# Edits to a minibinder against a Heteroderinae BTB domain-containing protein

The target was a BTB domain-containing protein from Heteroderinae.

Target sequence: MSKSASSLERMKHLLDTGIGADVHFLVGGGDEKELLPAHKVILMAASDVFAAMFPFDEENAKSAAAGTAKEVKPVEVPDVEAGAFKVMLSFIYADDLSGLNGDNAVVVLYAAKIYEVAGLIKACVDFPIWKLNNVFFALDRARFLEEEVLLLIN

Starting binder: SGKQAMMREMAKRVRAMLKELRQILDLLQMQHESLQKKGDKENAAEVKALVQETQGMIARLEALLPQLEQ

Folding the sequences together gives this model.
């Protein structure tokens, strides 16, 4: 077991277990919110946005040093789908794009742009959503909604 | 009134769809630019058609919102 563990496998294990997590994200909206543990130093290495978010965490460090550390409030991310955030974390920790697909490339791109994760942005841009039916299904849903609106207004 | 409540609920659905379509449009525009830089004319044309269709759908739904929110 230990002989087969690569650095990527160990990083993925750290993400999956949350061992040593020093930040939590409350991601998504409504009943679909998820609490996701993460590691500030790893996030800061991958994203200038995360780097700017965490370098002034001196108040929490002082509280922990004084023995008054209590519940740390999660970082709220209501506008990002939890699944998309998880794909972003897997990429940051382990270069893992296995979760990227035609159903989620759009929402994953949204997350990657907010946090300026350039490699993930490129992966989403290179993902051929125009060859999949996902865009056509969204446009069909929009047309049905337009028809419903017109019937309601009239 | 009941109709006003239904119109407000429909406006929420239209706003949610517009958010989804704008995110789709953003990705398609980036993909179109990338395909053009690569010289992939056939895929660029397919993506451009989807960009135009998505922009049209956004415009139509945007035009309906004021009528739902009066």
């Amino acid at each position: 077991m230990s002989k087969s563990a690569s650095s990527l496998e160990r990083m993925k294990h750290l993400l999956d277990t949350g061992i040593g997590a020093d930040v939590h994200f409350l991601v998504g909206g409504g009943d679909e919110k998820e609490l996701l543990p993460a590691h500030k130093v790893i996030l800061m290495a991958a994203s200038d946005v995360f780097a700017a978010m965490f370098p002034f965490d001196e108040e929490n460090a002082k509280s922990a040093a004084a023995g008054t550390a209590k519940e740390v409030k999660p970082v709220e991310v209501p506008d990002v789908e939890a699944g998309a955030f998880k794909v972003m974390l897997s990429f940051i920790y382990a270069d893992d794009l296995s979760g990227l697909n035609g159903d989620n490339a759009v929402v994953v791109l949204y997350a990657a742009k907010i946090y300026e994760v350039a490699g993930l942005i490129k992966a989403c841009v290179d993902f051929p959503i125009w060859k999949l039916n996902n865009v056509f299904f969204a446009l069909d849903r929009a047309r049905f909604l337009e028809e419903e609106v017109l019937l309601l207004i009239n | 009134s009941g109709k006003q409540a239904m119109m407000r609920e429909m406006a929420k659905r239209v706003r949610a769809m517009l958010k989804e379509l704008r995110q789709i449009l953003d990705l398609l525009q980036m993909q179109h630019e990338s395909l053009q830089k690569k010289g992939d004319k056939e895929n660029a044309a397919e993506v451009k058609a989807l960009v135009q269709e998505t922009q049209g759908m956004i415009a139509r739904l945007e035009a309906l919102l004021p009528q739902l929110e009066q």

All structures and binding outcomes here were predicted by computer, and none was measured in the laboratory.

Design 1. The edit M30Y, in the binder's first helix, performed about as well in silico as the starting baseline and was not kept. Methionine had rested against target L109 and V125. Tyrosine retained V125 but exchanged L109 for K113, whose long aliphatic stem can support an aromatic ring, apparently an even trade.

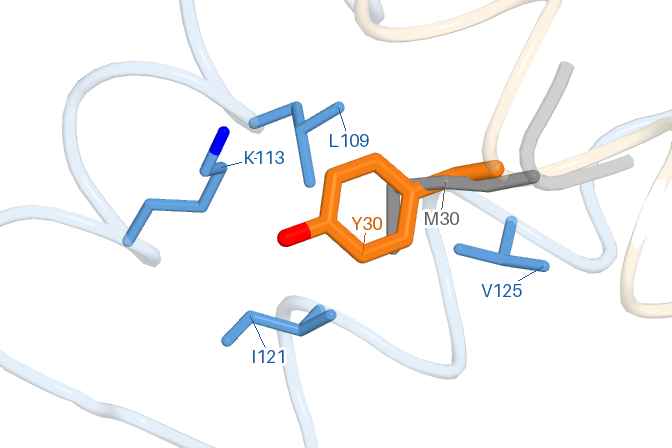
M30Y near target L109, K113, I121 and V125, with the old side chain in gray, the new one in orange and target residues in blue. Dashes in these pictures mark polar contacts in a single prediction; the discussion ignores those that don't recur across predictions.

Design 2. Q31Y, also in the first helix, underperformed the baseline in silico and was discarded. Glutamine had hydrogen-bonded to the target backbone at C124, V125 and F127, where a helix runs into a loop. Tyrosine still touched V125 but bonded to the backbone of I129 instead. Its hydroxyl, held on a rigid ring, was probably a poor substitute for a flexible amide that both donates and accepts hydrogen bonds.

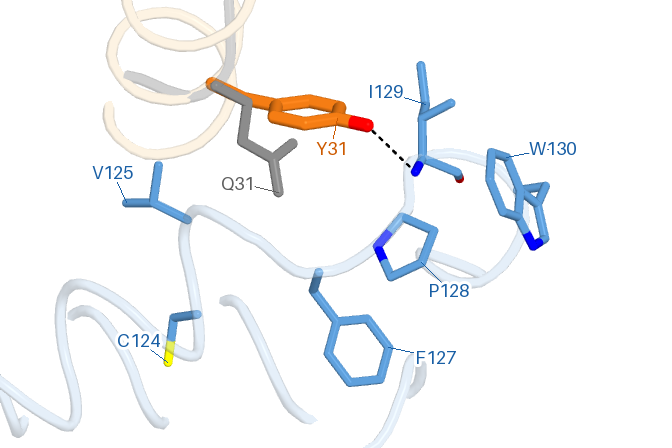
Q31Y with target C124, V125, F127, P128, I129 and W130.

Design 3. With Q23M in the first helix, the binder outperformed the baseline in silico. Glutamine had touched only target Y110, whereas methionine also reached V106 and V107. A flexible nonpolar chain of similar length plausibly suited this hydrophobic patch better than an amide. This design became the baseline.

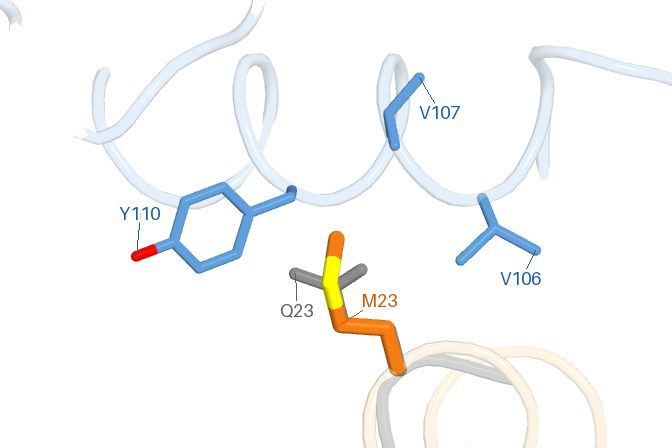
Q23M with target V106, V107 and Y110.

Design 4. The first-helix edit D26E left performance in silico essentially unchanged and was set aside. Aspartate had formed a salt bridge with target K113. Glutamate preserved the bridge and also lay against the lysine, but its extra methylene brought no evident advantage.

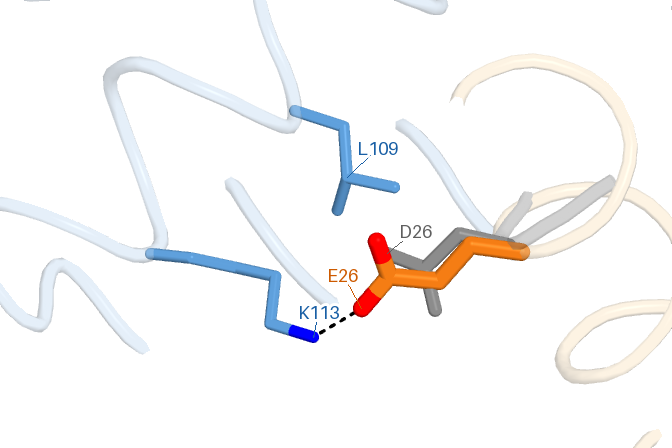
D26E with target L109 and K113.

Design 5. The baseline was retained after L27I, in the first helix, underperformed in silico. Leucine had sat among target A105, V106, L109, V125 and I129. Isoleucine kept A105, V106 and L109 and gained C124, but lost V125 and I129. Since the two residues are isomers, shape was the likely cause: branching next to the backbone may have fitted this pocket less well.

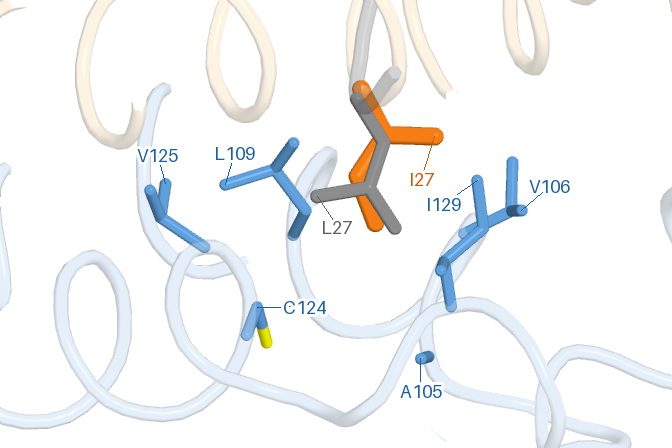
L27I with target A105, V106, L109, C124, V125 and I129.

Design 6. R60N, in the binder's second helix, matched the baseline in silico and was not adopted. Arginine had formed a salt bridge with target E146, and asparagine met the same glutamate through a hydrogen bond. A neutral polar partner therefore seemed to suffice.

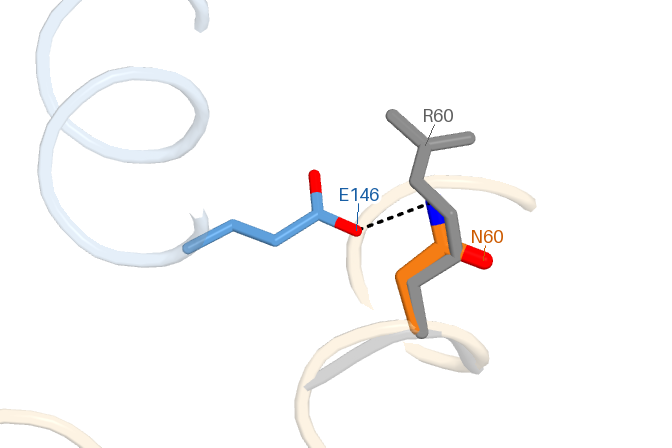
R60N with target E146.

Design 7. The second-helix edit Q52E made no appreciable difference in silico, so the baseline stood. Neither glutamine nor glutamate made lasting contact with the target, which probably explained why the added charge mattered so little.

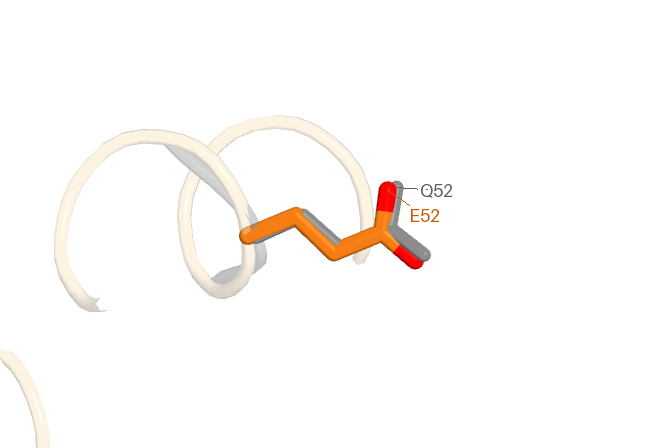
Q52E, with no target residue near enough to be drawn.

Design 8. L27Y, in the first helix, performed on a par with the baseline in silico and was not kept. Like isoleucine, tyrosine lost target V125 and I129 and gained C124, so those losses alone could not explain design 5. It also reached target L132 and hydrogen-bonded to the C124 backbone, while binder Q31 lost its own bond there. The pocket evidently had room for a larger residue that, like leucine, branches farther from the backbone.

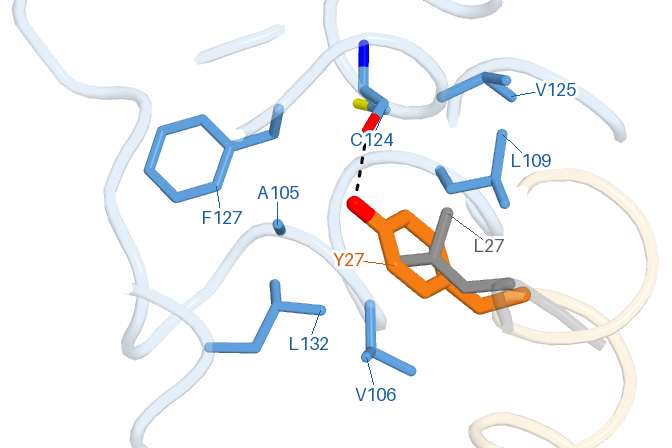
L27Y with target A105, V106, L109, C124, V125, F127 and L132.

Design 9. Performance in silico held level with E53F, in the second helix, and the edit was dropped. Glutamate had touched target L139 and formed a salt bridge with R143. Phenylalanine kept only the L139 contact. Either the bridge contributed little or the nonpolar ring made up for it.

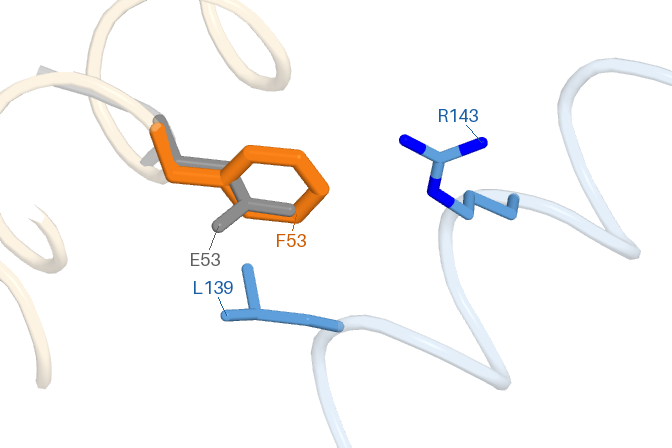
E53F with target L139 and R143.

Design 10. L68H, near the end of the second helix, was comparable to the baseline in silico and was not carried forward. Leucine had leaned on target V149 and I153, while the more polar histidine made no persistent contact. Binder M7 picked up I153 as binder Q67 lost it, suggesting that this end of the interface could rearrange at little cost.

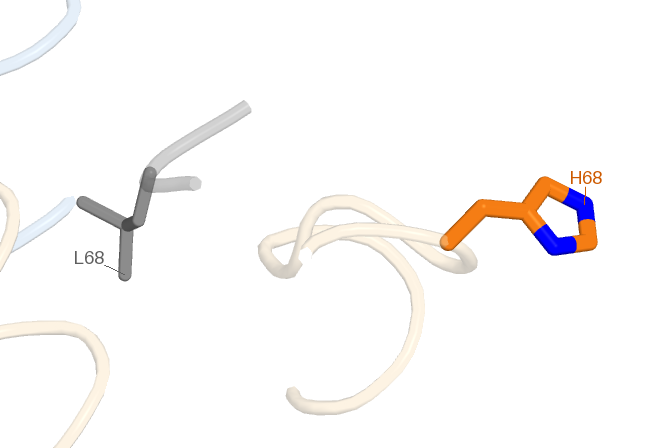
L68H, with the old binder superimposed on the new pose and no target residue near enough to be drawn.

Design 11. The binder carrying M10T, early in the first helix, kept pace with the baseline in silico without replacing it. Methionine had spanned target E148, V149 and L152, whereas the shorter threonine reached only L152. That broader coverage appeared dispensable.

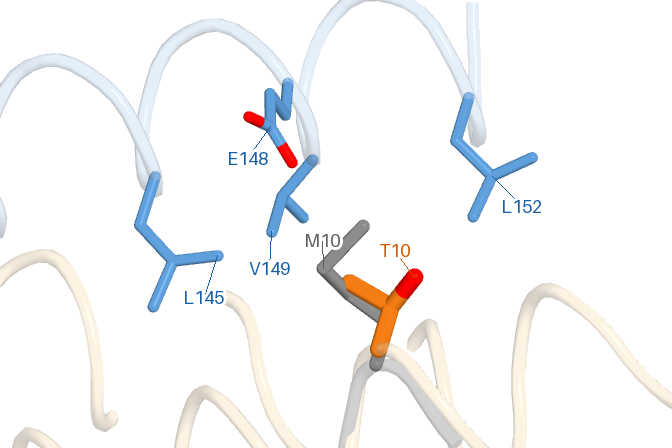
M10T with target L145, E148, V149 and L152.

Design 12. I24N, in the first helix, outperformed the baseline in silico. Isoleucine had touched target V106 and V135, and asparagine kept only V135. Elsewhere, binder E20 and L21 gained contact with target A138, and binder L27 with target L132. Asparagine's own contacts did not explain the gain, but the smaller side chain may have let the helix settle more favorably. The new baseline carried both Q23M and I24N.

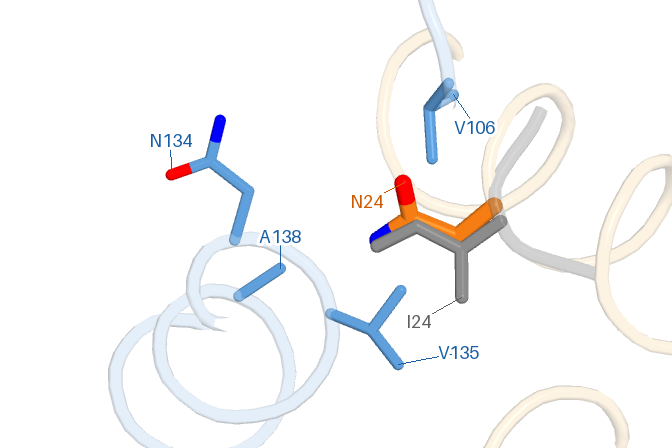
I24N with target V106, N134, V135 and A138.

Design 13. L68F, near the end of the second helix, neither outperformed nor underperformed the baseline in silico and was set aside. Phenylalanine kept leucine's contact with target V149 but lost I153. Together with the histidine result, this suggested that position 68 contributed little.

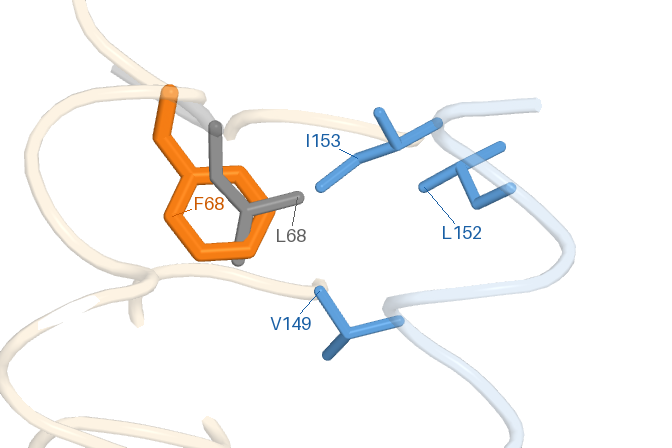
L68F with target V149, L152 and I153.

Design 14. The second-helix edit L64M gave much the same result in silico as the baseline, which remained in place. Methionine preserved leucine's contacts with target V149 and L150 and extended to E146. Either nonpolar chain seemed adequate for this surface.

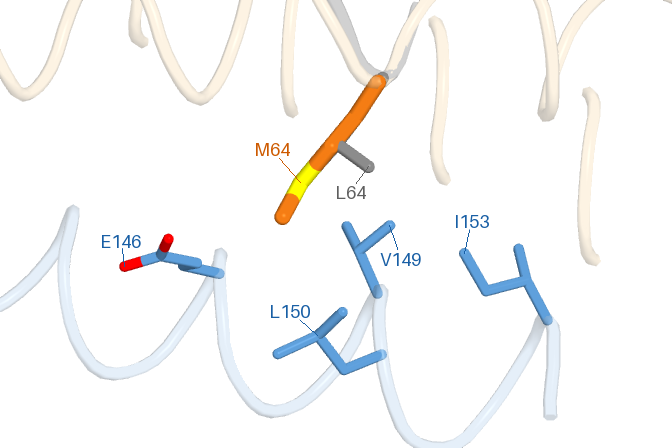
L64M with target E146, V149, L150 and I153.

Design 15. L50A, in the second helix, was roughly equal to the baseline in silico and was not retained. Leucine had rested against target F136, while alanine merely grazed F136 and I129. Although hydrophobic contact is usually favorable, this one was apparently expendable.

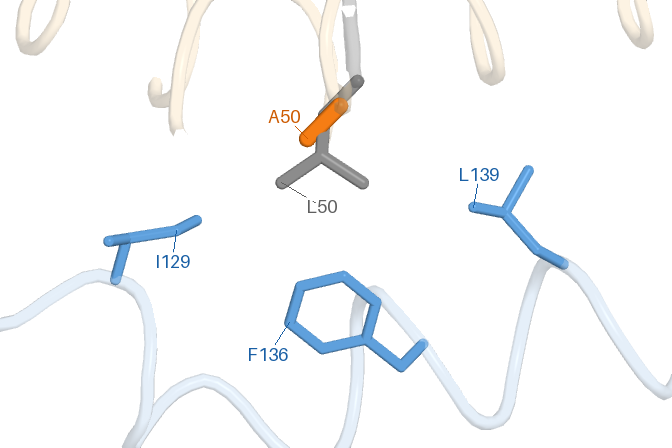
L50A with target I129, F136 and L139.

Design 16. With T54L in the second helix, the design underperformed the baseline in silico and was rejected. Threonine had only brushed target L139, and leucine made fuller contact with it. However, the first helix changed partners: binder E20, N24 and L27 lost target A138, V135 and L132 respectively, while binder L27 and L28 gained contacts around target I129 and W130. The added bulk may have disturbed the fit reached in design 12.

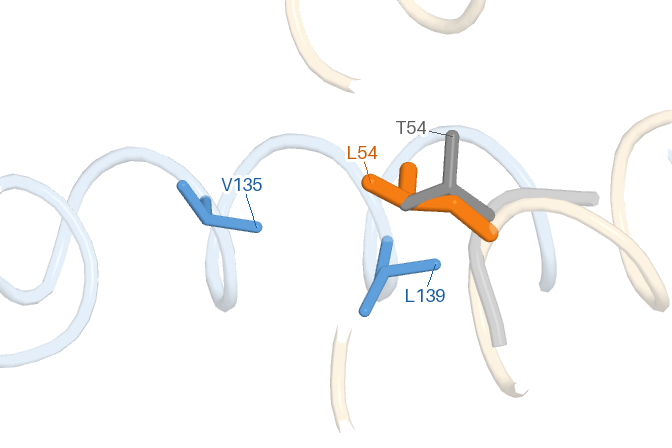
T54L with target V135 and L139.

The best binder overall was design 12, which carried Q23M and I24N. It far outperformed the starting binder in silico, and its interface was predicted with confidence.

Final binder: SGKQAMMREMAKRVRAMLKELRMNLDLLQMQHESLQKKGDKENAAEVKALVQETQGMIARLEALLPQLEQ

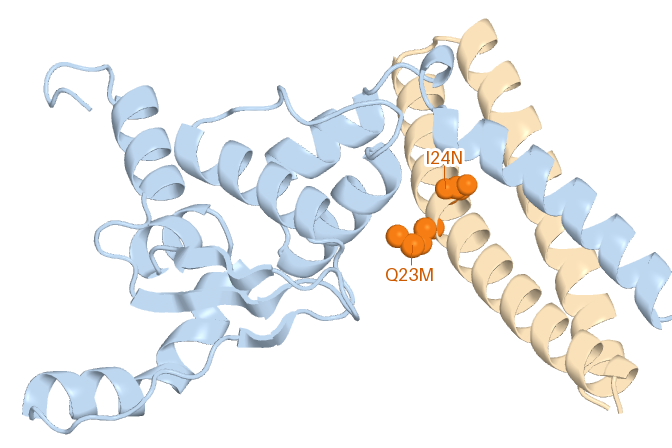
The final complex, with the target in pale blue, the binder in pale orange and the side chains that differ from the start as orange spheres.

For this target, the predictions favored close attention to the middle of the binder's first helix. They preferred methionine to glutamine at position 23, against target V106, V107 and Y110, and asparagine to the bulkier isoleucine at 24, beside target V135. Position 27 was suited to leucine or tyrosine in the pocket by target A105, V106 and L109, and position 31 to a glutamine bonding with the target backbone at C124, V125 and F127. Either acidic residue served at 26, opposite target K113.

Binder positions 10, 30, 50, 52, 53, 60, 64 and 68 tolerated the edits tried, each made singly. The modelled interface also included untested contacts, notably binder V14, M17, L21 and M57 along the target helix bearing A138, A142 and L145, and salt bridges from binder R13, E20 and K38 to target E148, R141 and D126. The predictions disfavored isoleucine at 27, tyrosine at 31 and leucine in place of the smaller threonine at 54, where closer local contact came with a poorer computed result.